# A nanobody against a FeoA-like domain, replacement by replacement

The starting design is a 123-residue nanobody that lays its CDR3 along a strand of the target, a ferrous iron transporter FeoA-like domain-containing protein. Nothing here comes from experiment: structures and binding effects alike are computational predictions.

Target sequence: MFITEMKEGQGGTIVSVLGGRMAVKRLADLGLTPGTQFKVLRKIRPYGPIEIEARGSNIVLGRGIALKIQIETK

Starting nanobody: QVQLVESGGGLAQAGGSLRLSCAASGRSISTYDVAWFRQPPGKEREFVAAGESSGVITYYADSVKGRFTISRDNAKNTVYLQMNSLKPEDTAVYYCAAYQEGPGDDGVTKLYWGQGTQVTVSS

Numbering is sequential along each chain and follows no antibody scheme. In CDR3, G107 and T109 make main-chain hydrogen bonds with target G62 and V60, while V108 rests against target L30 and L61. From CDR2, E52 and Y59 engage target R45, a loop residue. Framework residues F37 and W113 cover target R42, which also lies near the like charge of the nanobody's own R45.

Each variant is built on, and compared with, the parent sequence, meaning the best design so far.

## Y99L/D105G/L111R

These replacements all fall in CDR3, where Y99 touches target I44 and P49, the D105 backbone bonds to target G64 and I65, and L111 leans on target I44. The combination is predicted to be strongly deleterious and is dropped. No reliable binding mode emerges, and no single replacement can be blamed.

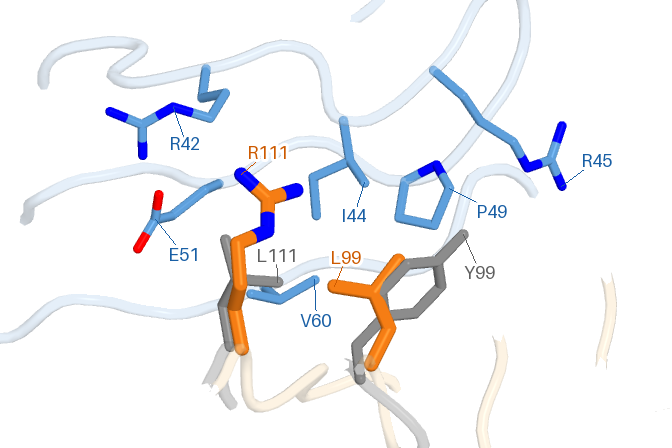
L111R and Y99L overlaid on the parent's pose near target R42, I44, P49 and E51, with old side chains gray, new ones orange and target residues blue. These views use one predicted model apiece and draw its polar contacts as dashes; a bond that most other predictions lack is treated as absent in the text.

## D33E/G107Y/V108I

D33, in CDR1, has no stable partner, G107 offers only its backbone to target G62, and V108 touches target L30 and L61. Predicted affinity rises, and this variant becomes the parent sequence.

E33 forms a salt bridge with target R45. Y107 keeps the backbone bond and lies against target P49 and G62, while I108 also reaches target R26, L27 and I65. Each larger side chain plausibly spans a gap, though this variant cannot apportion the credit.

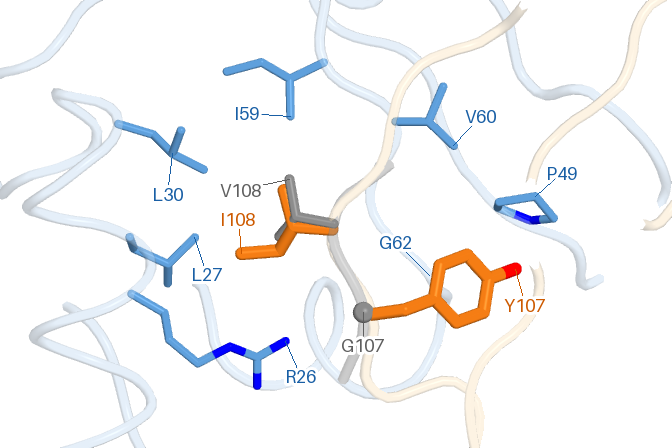
V108I and G107Y with target R26, L27, L30, P49 and G62.

## E33Y

Tyrosine replaces the CDR1 glutamate that pairs with target R45. The change is computed to be highly unfavorable. The ring only grazes the arginine, suggesting that this position needs a negative charge with sufficient reach, and that bulk is no substitute.

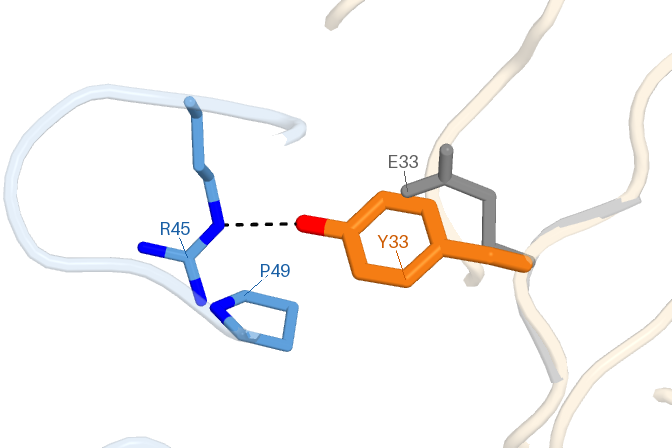
E33Y near target R45 and P49, with the parent overlaid on the variant's pose.

## Y99L

Here Y99, which contacts target I44 and P49 from CDR3, becomes leucine on its own. The variant outperforms the parent sequence in silico and takes its place. Leucine touches the same residues, so the contacts do not explain the gain, though a compact aliphatic group may fit more comfortably. The earlier triple replacement was evidently a poor guide to this one.

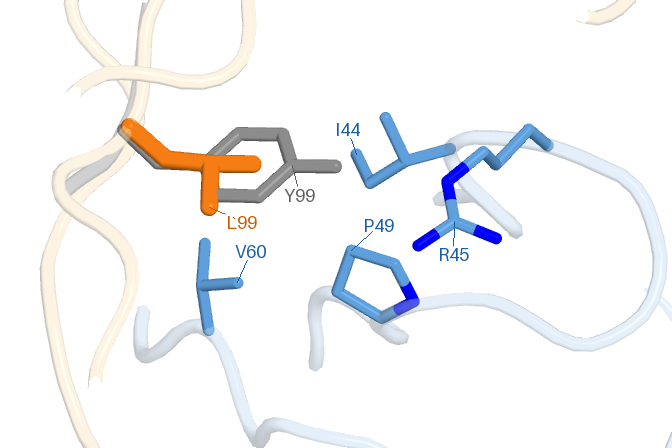
Y99L beside target I44, R45, P49 and V60.

## G104V

G104, a CDR3 residue that just brushes target G64, becomes valine. Predicted affinity falls. Valine finds no lasting contact, and binder D106 loses a salt bridge to target K68. A branched residue may restrict a loop conformation that glycine allows.

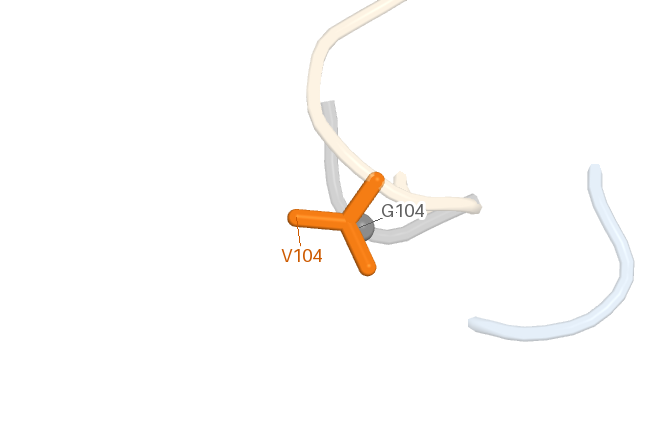
G104V, with no target residue near enough to be drawn.

## Y107G

This replacement restores the starting glycine, removing the ring that lies against target P49 and G62. It is predicted to be severely deleterious. The backbone bond survives, but binder D106 loses its salt bridge to target R26, and I108 parts from target L27. The tyrosine side chain thus matters in its own right, probably both covering the target surface and steadying its CDR3 neighbors.

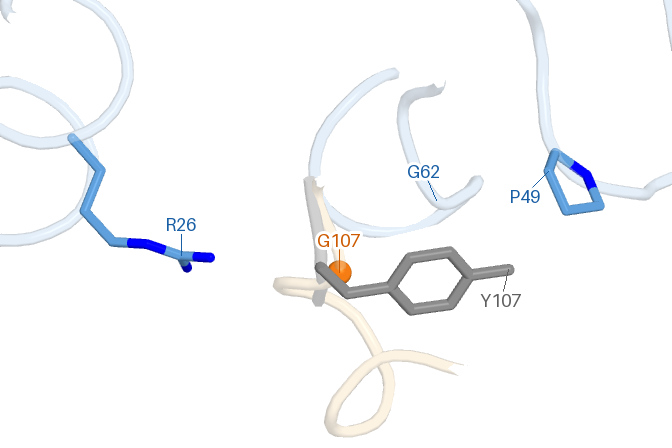
Y107G with target R26, P49 and G62.

## Y59G

In CDR2, Y59 rests against target R45 and hydrogen-bonds to it. With glycine there, the variant underperforms in silico. Binder T58 picks up contacts with that arginine, but E52 loses its salt bridge to it, and some CDR3 packing goes too. The ring likely helps hold the arginine among its acidic partners.

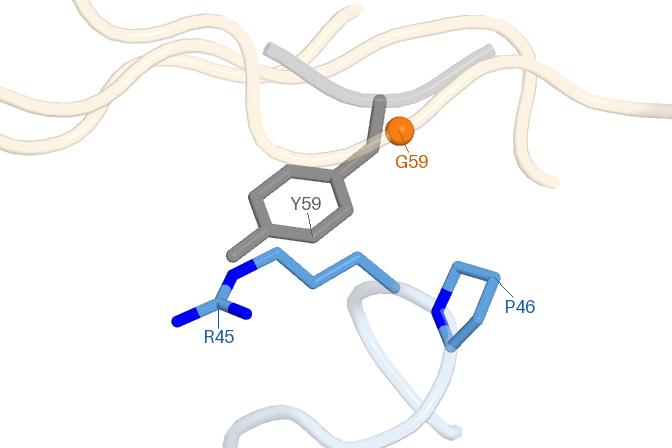
Y59G next to target R45 and P46.

## L111R

L111, late in CDR3, touches target I44 and E51. Arginine here is computed to be favorable and joins the parent sequence.

R111 forms a salt bridge with target E51, although it also sits near the positive charge of target R42. Contacts around the target loop rearrange, with binder Y59 losing its hydrogen bond and gaining contact with target P46. Pairing with the glutamate apparently outweighs the nearby repulsion.

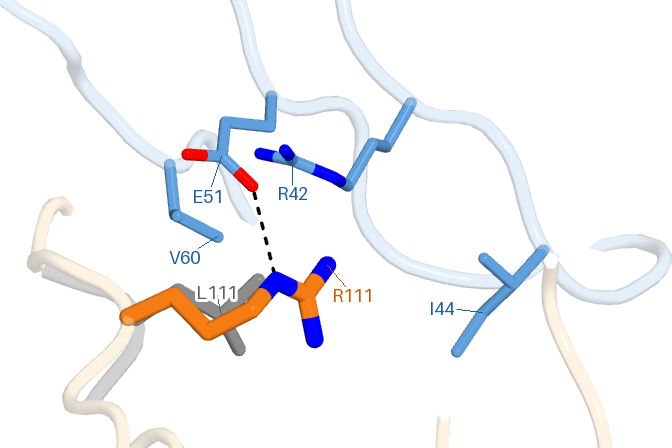
L111R among target R42, I44, E51 and V60.

## L99N

Binder L99, now against target P49 and V60, becomes asparagine, which is similar in size but polar. Predicted affinity falls sharply. Of those partners, N99 retains only V60. The likely cost is placing an amide on a nonpolar patch that cannot replace its hydrogen bonds to water.

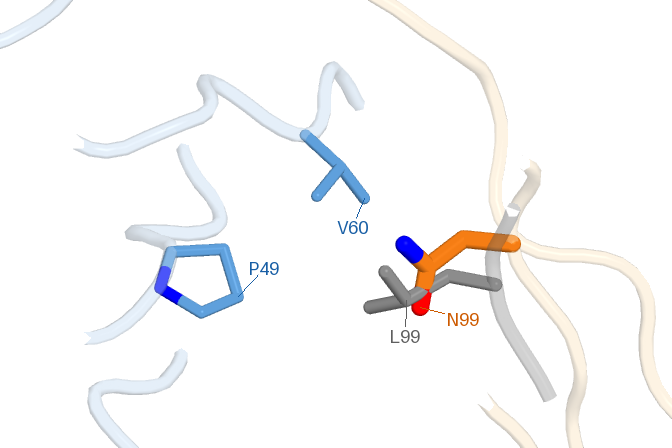
L99N with target P49 and V60.

## Y59F

Phenylalanine removes the hydroxyl from binder Y59, which contacts target R45 and P46. The replacement is predicted to be neutral, and tyrosine stays. F59 loses the proline contact but still lies against the arginine, so the hydroxyl appears dispensable.

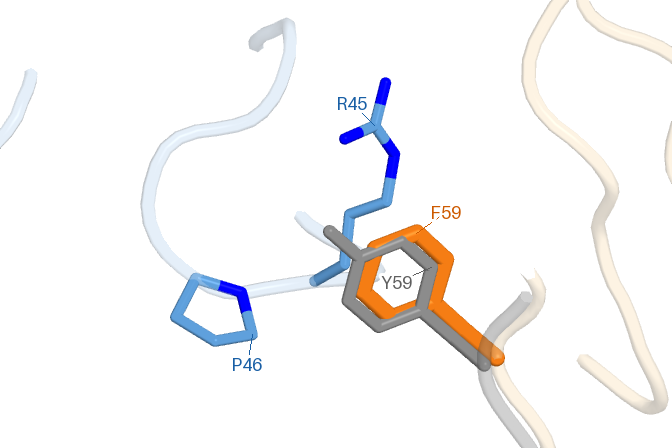
Y59F beside target R45 and P46.

## R111F

Binder R111, paired with target E51 and close to target R42, becomes phenylalanine. The variant underperforms by a wide margin in silico. The ring touches target I44, E51 and V60, but the salt bridge is gone, as is one between binder E101 and target R45. Added packing and relief from repulsion seem insufficient to repay those charge pairs.

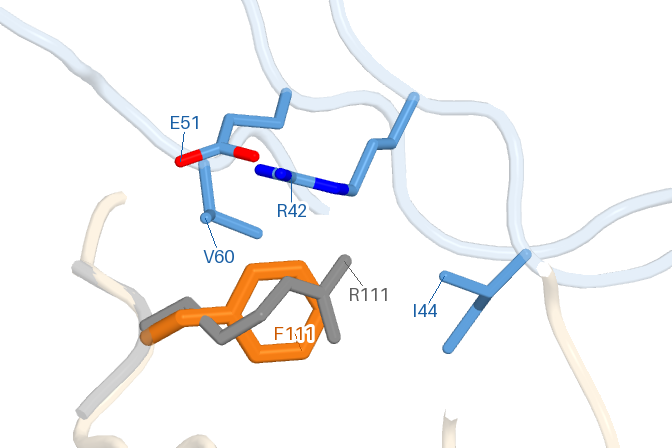
R111F with target R42, I44, E51 and V60.

## R111Y

Tyrosine replaces the same arginine, the partner of target E51. This is computed to be unfavorable, though less so than phenylalanine. Y111 leans on target E51 and V60 without a salt bridge. Its hydroxyl may make a ring more tolerable in these charged surroundings.

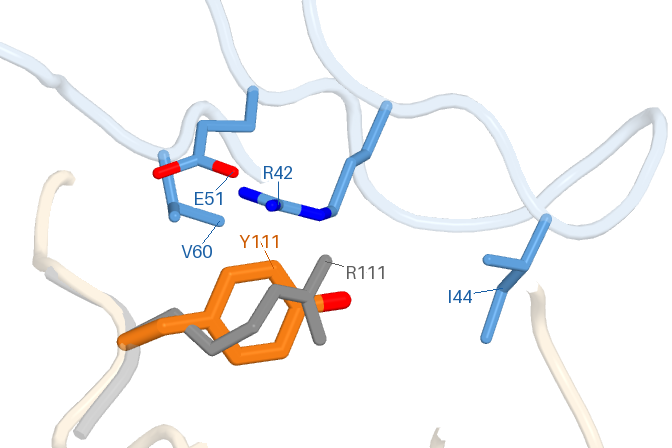
R111Y near target R42, I44, E51 and V60.

## D105G/D106E/Y107N

In this CDR3 stretch, D105 makes backbone bonds to target R63 and G64, D106 pairs with target R26, and Y107 covers target P49 and G62. Replacing them together is predicted to be strongly deleterious, and the nanobody can no longer be placed with confidence. Loss of the ring is a reasonable suspect given Y107G, but the other replacements may contribute.

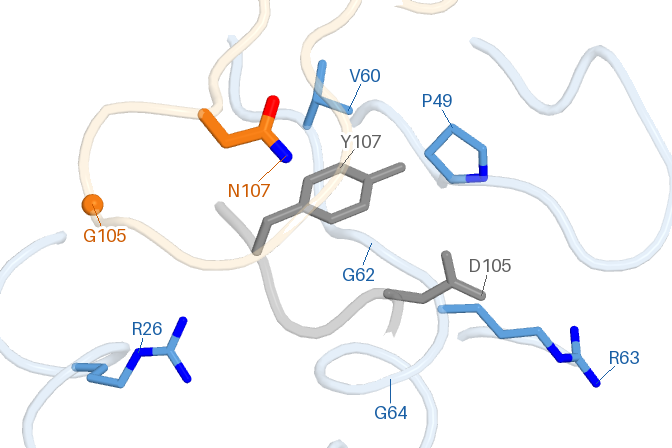
Y107N and D105G overlaid on the parent's pose near target P49, G62, R63 and G64.

## I108V

Binder I108, nestled among target R26, L30, L61 and I65, returns to valine. Predicted affinity falls. Valine no longer reaches target R26, and binder L99 and Y107 both lose touch with target P49. Isoleucine's extra carbon probably fills this pocket better and helps seat the loop.

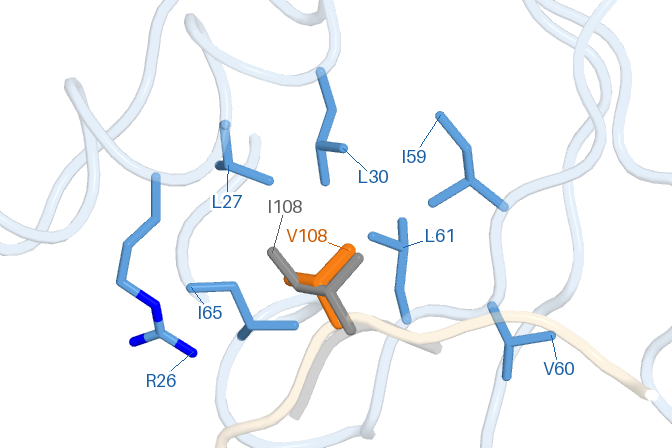
I108V among target R26, L30, L61 and I65.

## Y59H

Histidine puts a smaller, more polar ring where binder Y59 meets target R45 and P46. Predicted affinity is essentially unchanged, and the parent sequence is kept. H59 still contacts the arginine. Taken with the glycine and phenylalanine variants, this suggests that having a ring matters more than which ring it is.

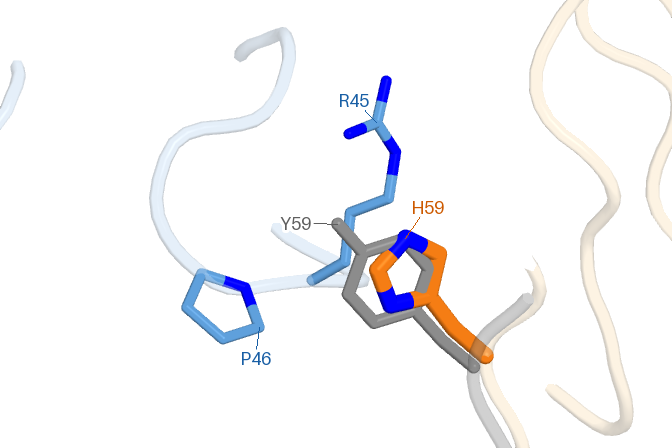
Y59H with target R45 and P46.

## I108D

Aspartate replaces the CDR3 isoleucine that contacts target R26, L30, L61 and I65. The change is computed to be very unfavorable, leaving no dependable model of the complex. Despite the nearby arginine, the pocket is mostly hydrocarbon, and burying a carboxylate there is presumably costly.

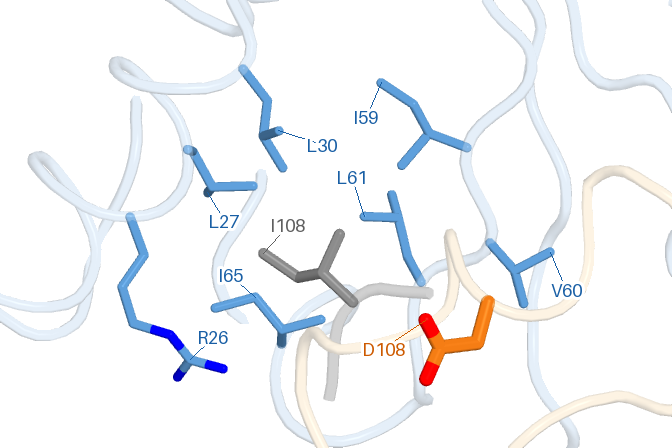
I108D overlaid on the parent's pose among target R26, L30, L61 and I65.

## T109W

Binder T109, which touches target V60 and bonds to its backbone, becomes tryptophan. Predicted affinity falls steeply, and the binding geometry becomes uncertain. The indole may be too large for a place where the two main chains must approach closely.

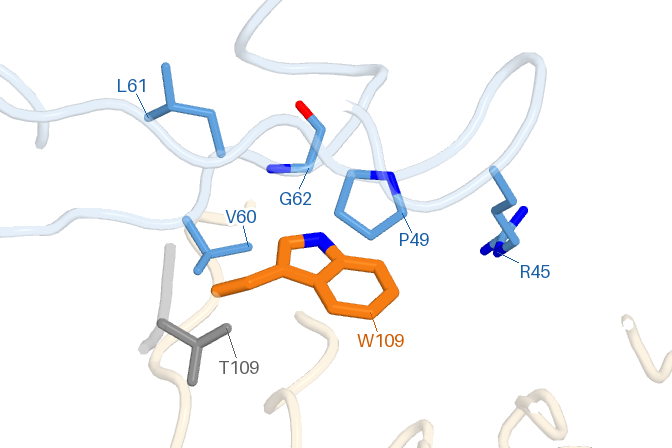
T109W near target P49, V60, L61 and G62.

## K110G

K110 in CDR3 makes only glancing contact with target N58 and V60. Glycine here is predicted to be highly deleterious, with no convincing bound arrangement. Such light contacts do not explain the loss. Glycine may loosen the backbone between binder T109 and R111, or the lysine's charge may matter.

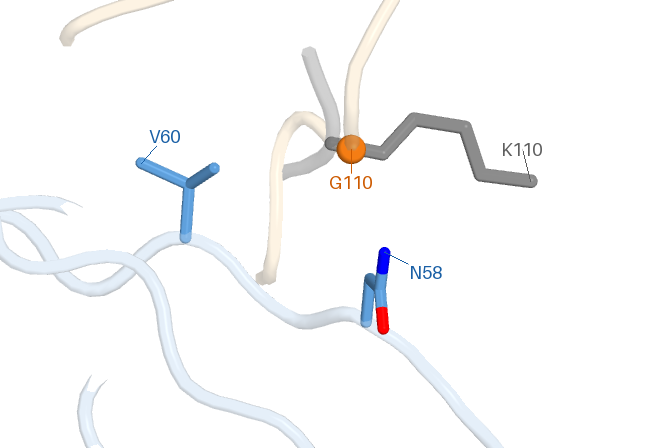
K110G overlaid on the parent's pose beside target N58 and V60.

## D106E/Y107S/T109W

These replacements alter the CDR3 residues that meet target R26, P49, G62 and V60. The variant greatly underperforms in silico and yields no trustworthy pose. T109W alone has a similar effect, and serine lacks the ring at position 107, so little can be inferred about D106E.

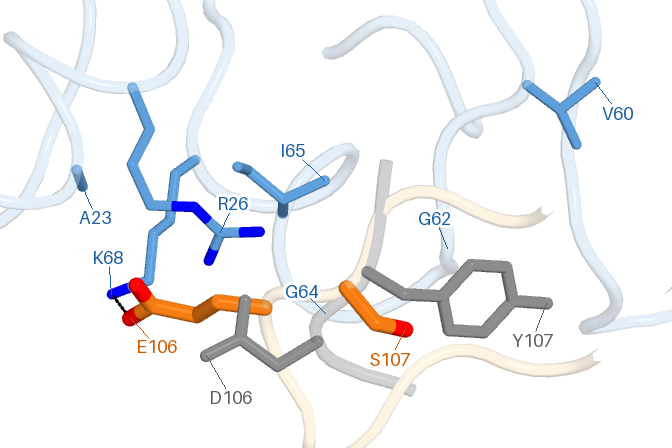
Y107S and D106E with target R26, G62, I65 and K68.

## The resulting design: D33E/Y99L/G107Y/V108I/L111R

The best design overall is the parent sequence established by the single L111R replacement. It far outperforms the starting nanobody in silico, and its interface is predicted with confidence.

Final nanobody: QVQLVESGGGLAQAGGSLRLSCAASGRSISTYEVAWFRQPPGKEREFVAAGESSGVITYYADSVKGRFTISRDNAKNTVYLQMNSLKPEDTAVYYCAALQEGPGDDYITKRYWGQGTQVTVSS

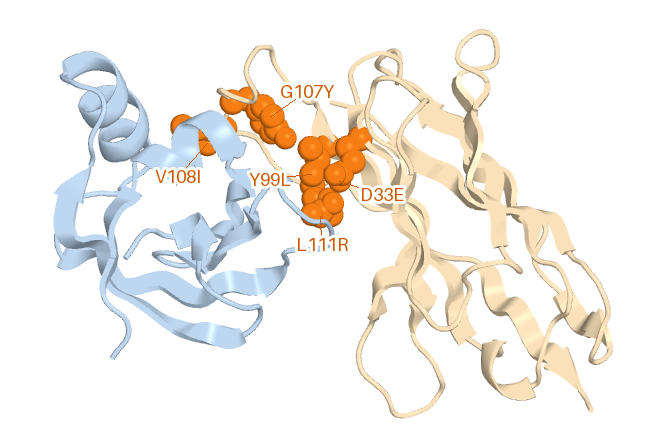
The whole final complex, with the target pale blue, the binder pale orange and side chains that differ from the start as orange spheres.

## What this target wants from a binder

The predictions favor a CDR3 whose backbone pairs with target V60 and G62 through G64, flanked by well-fitted nonpolar groups. On the binder, that means leucine at 99, a tyrosine ring at 107 over target P49, and isoleucine at 108 in the pocket lined by target L30, L61 and I65.

Around this core they favor complementary charge. Binder E33, E52 and E101 surround target R45, D106 meets target R26, and R111 pairs with target E51. Binder position 59 does best with a ring against target R45, whether tyrosine, phenylalanine or histidine. Framework F37, F47 and W113 cover target R42 and I44, although no variant tests them.

The predictions argue against a polar residue at binder position 99, a shorter or acidic one at 108, great bulk at 109, and aromatic rings in place of the charges at 33 and 111. They also favor keeping glycine at 104 while avoiding it at 59, 107 and 110. As positions 104 and 110 suggest, a residue with little target contact is not necessarily free to change.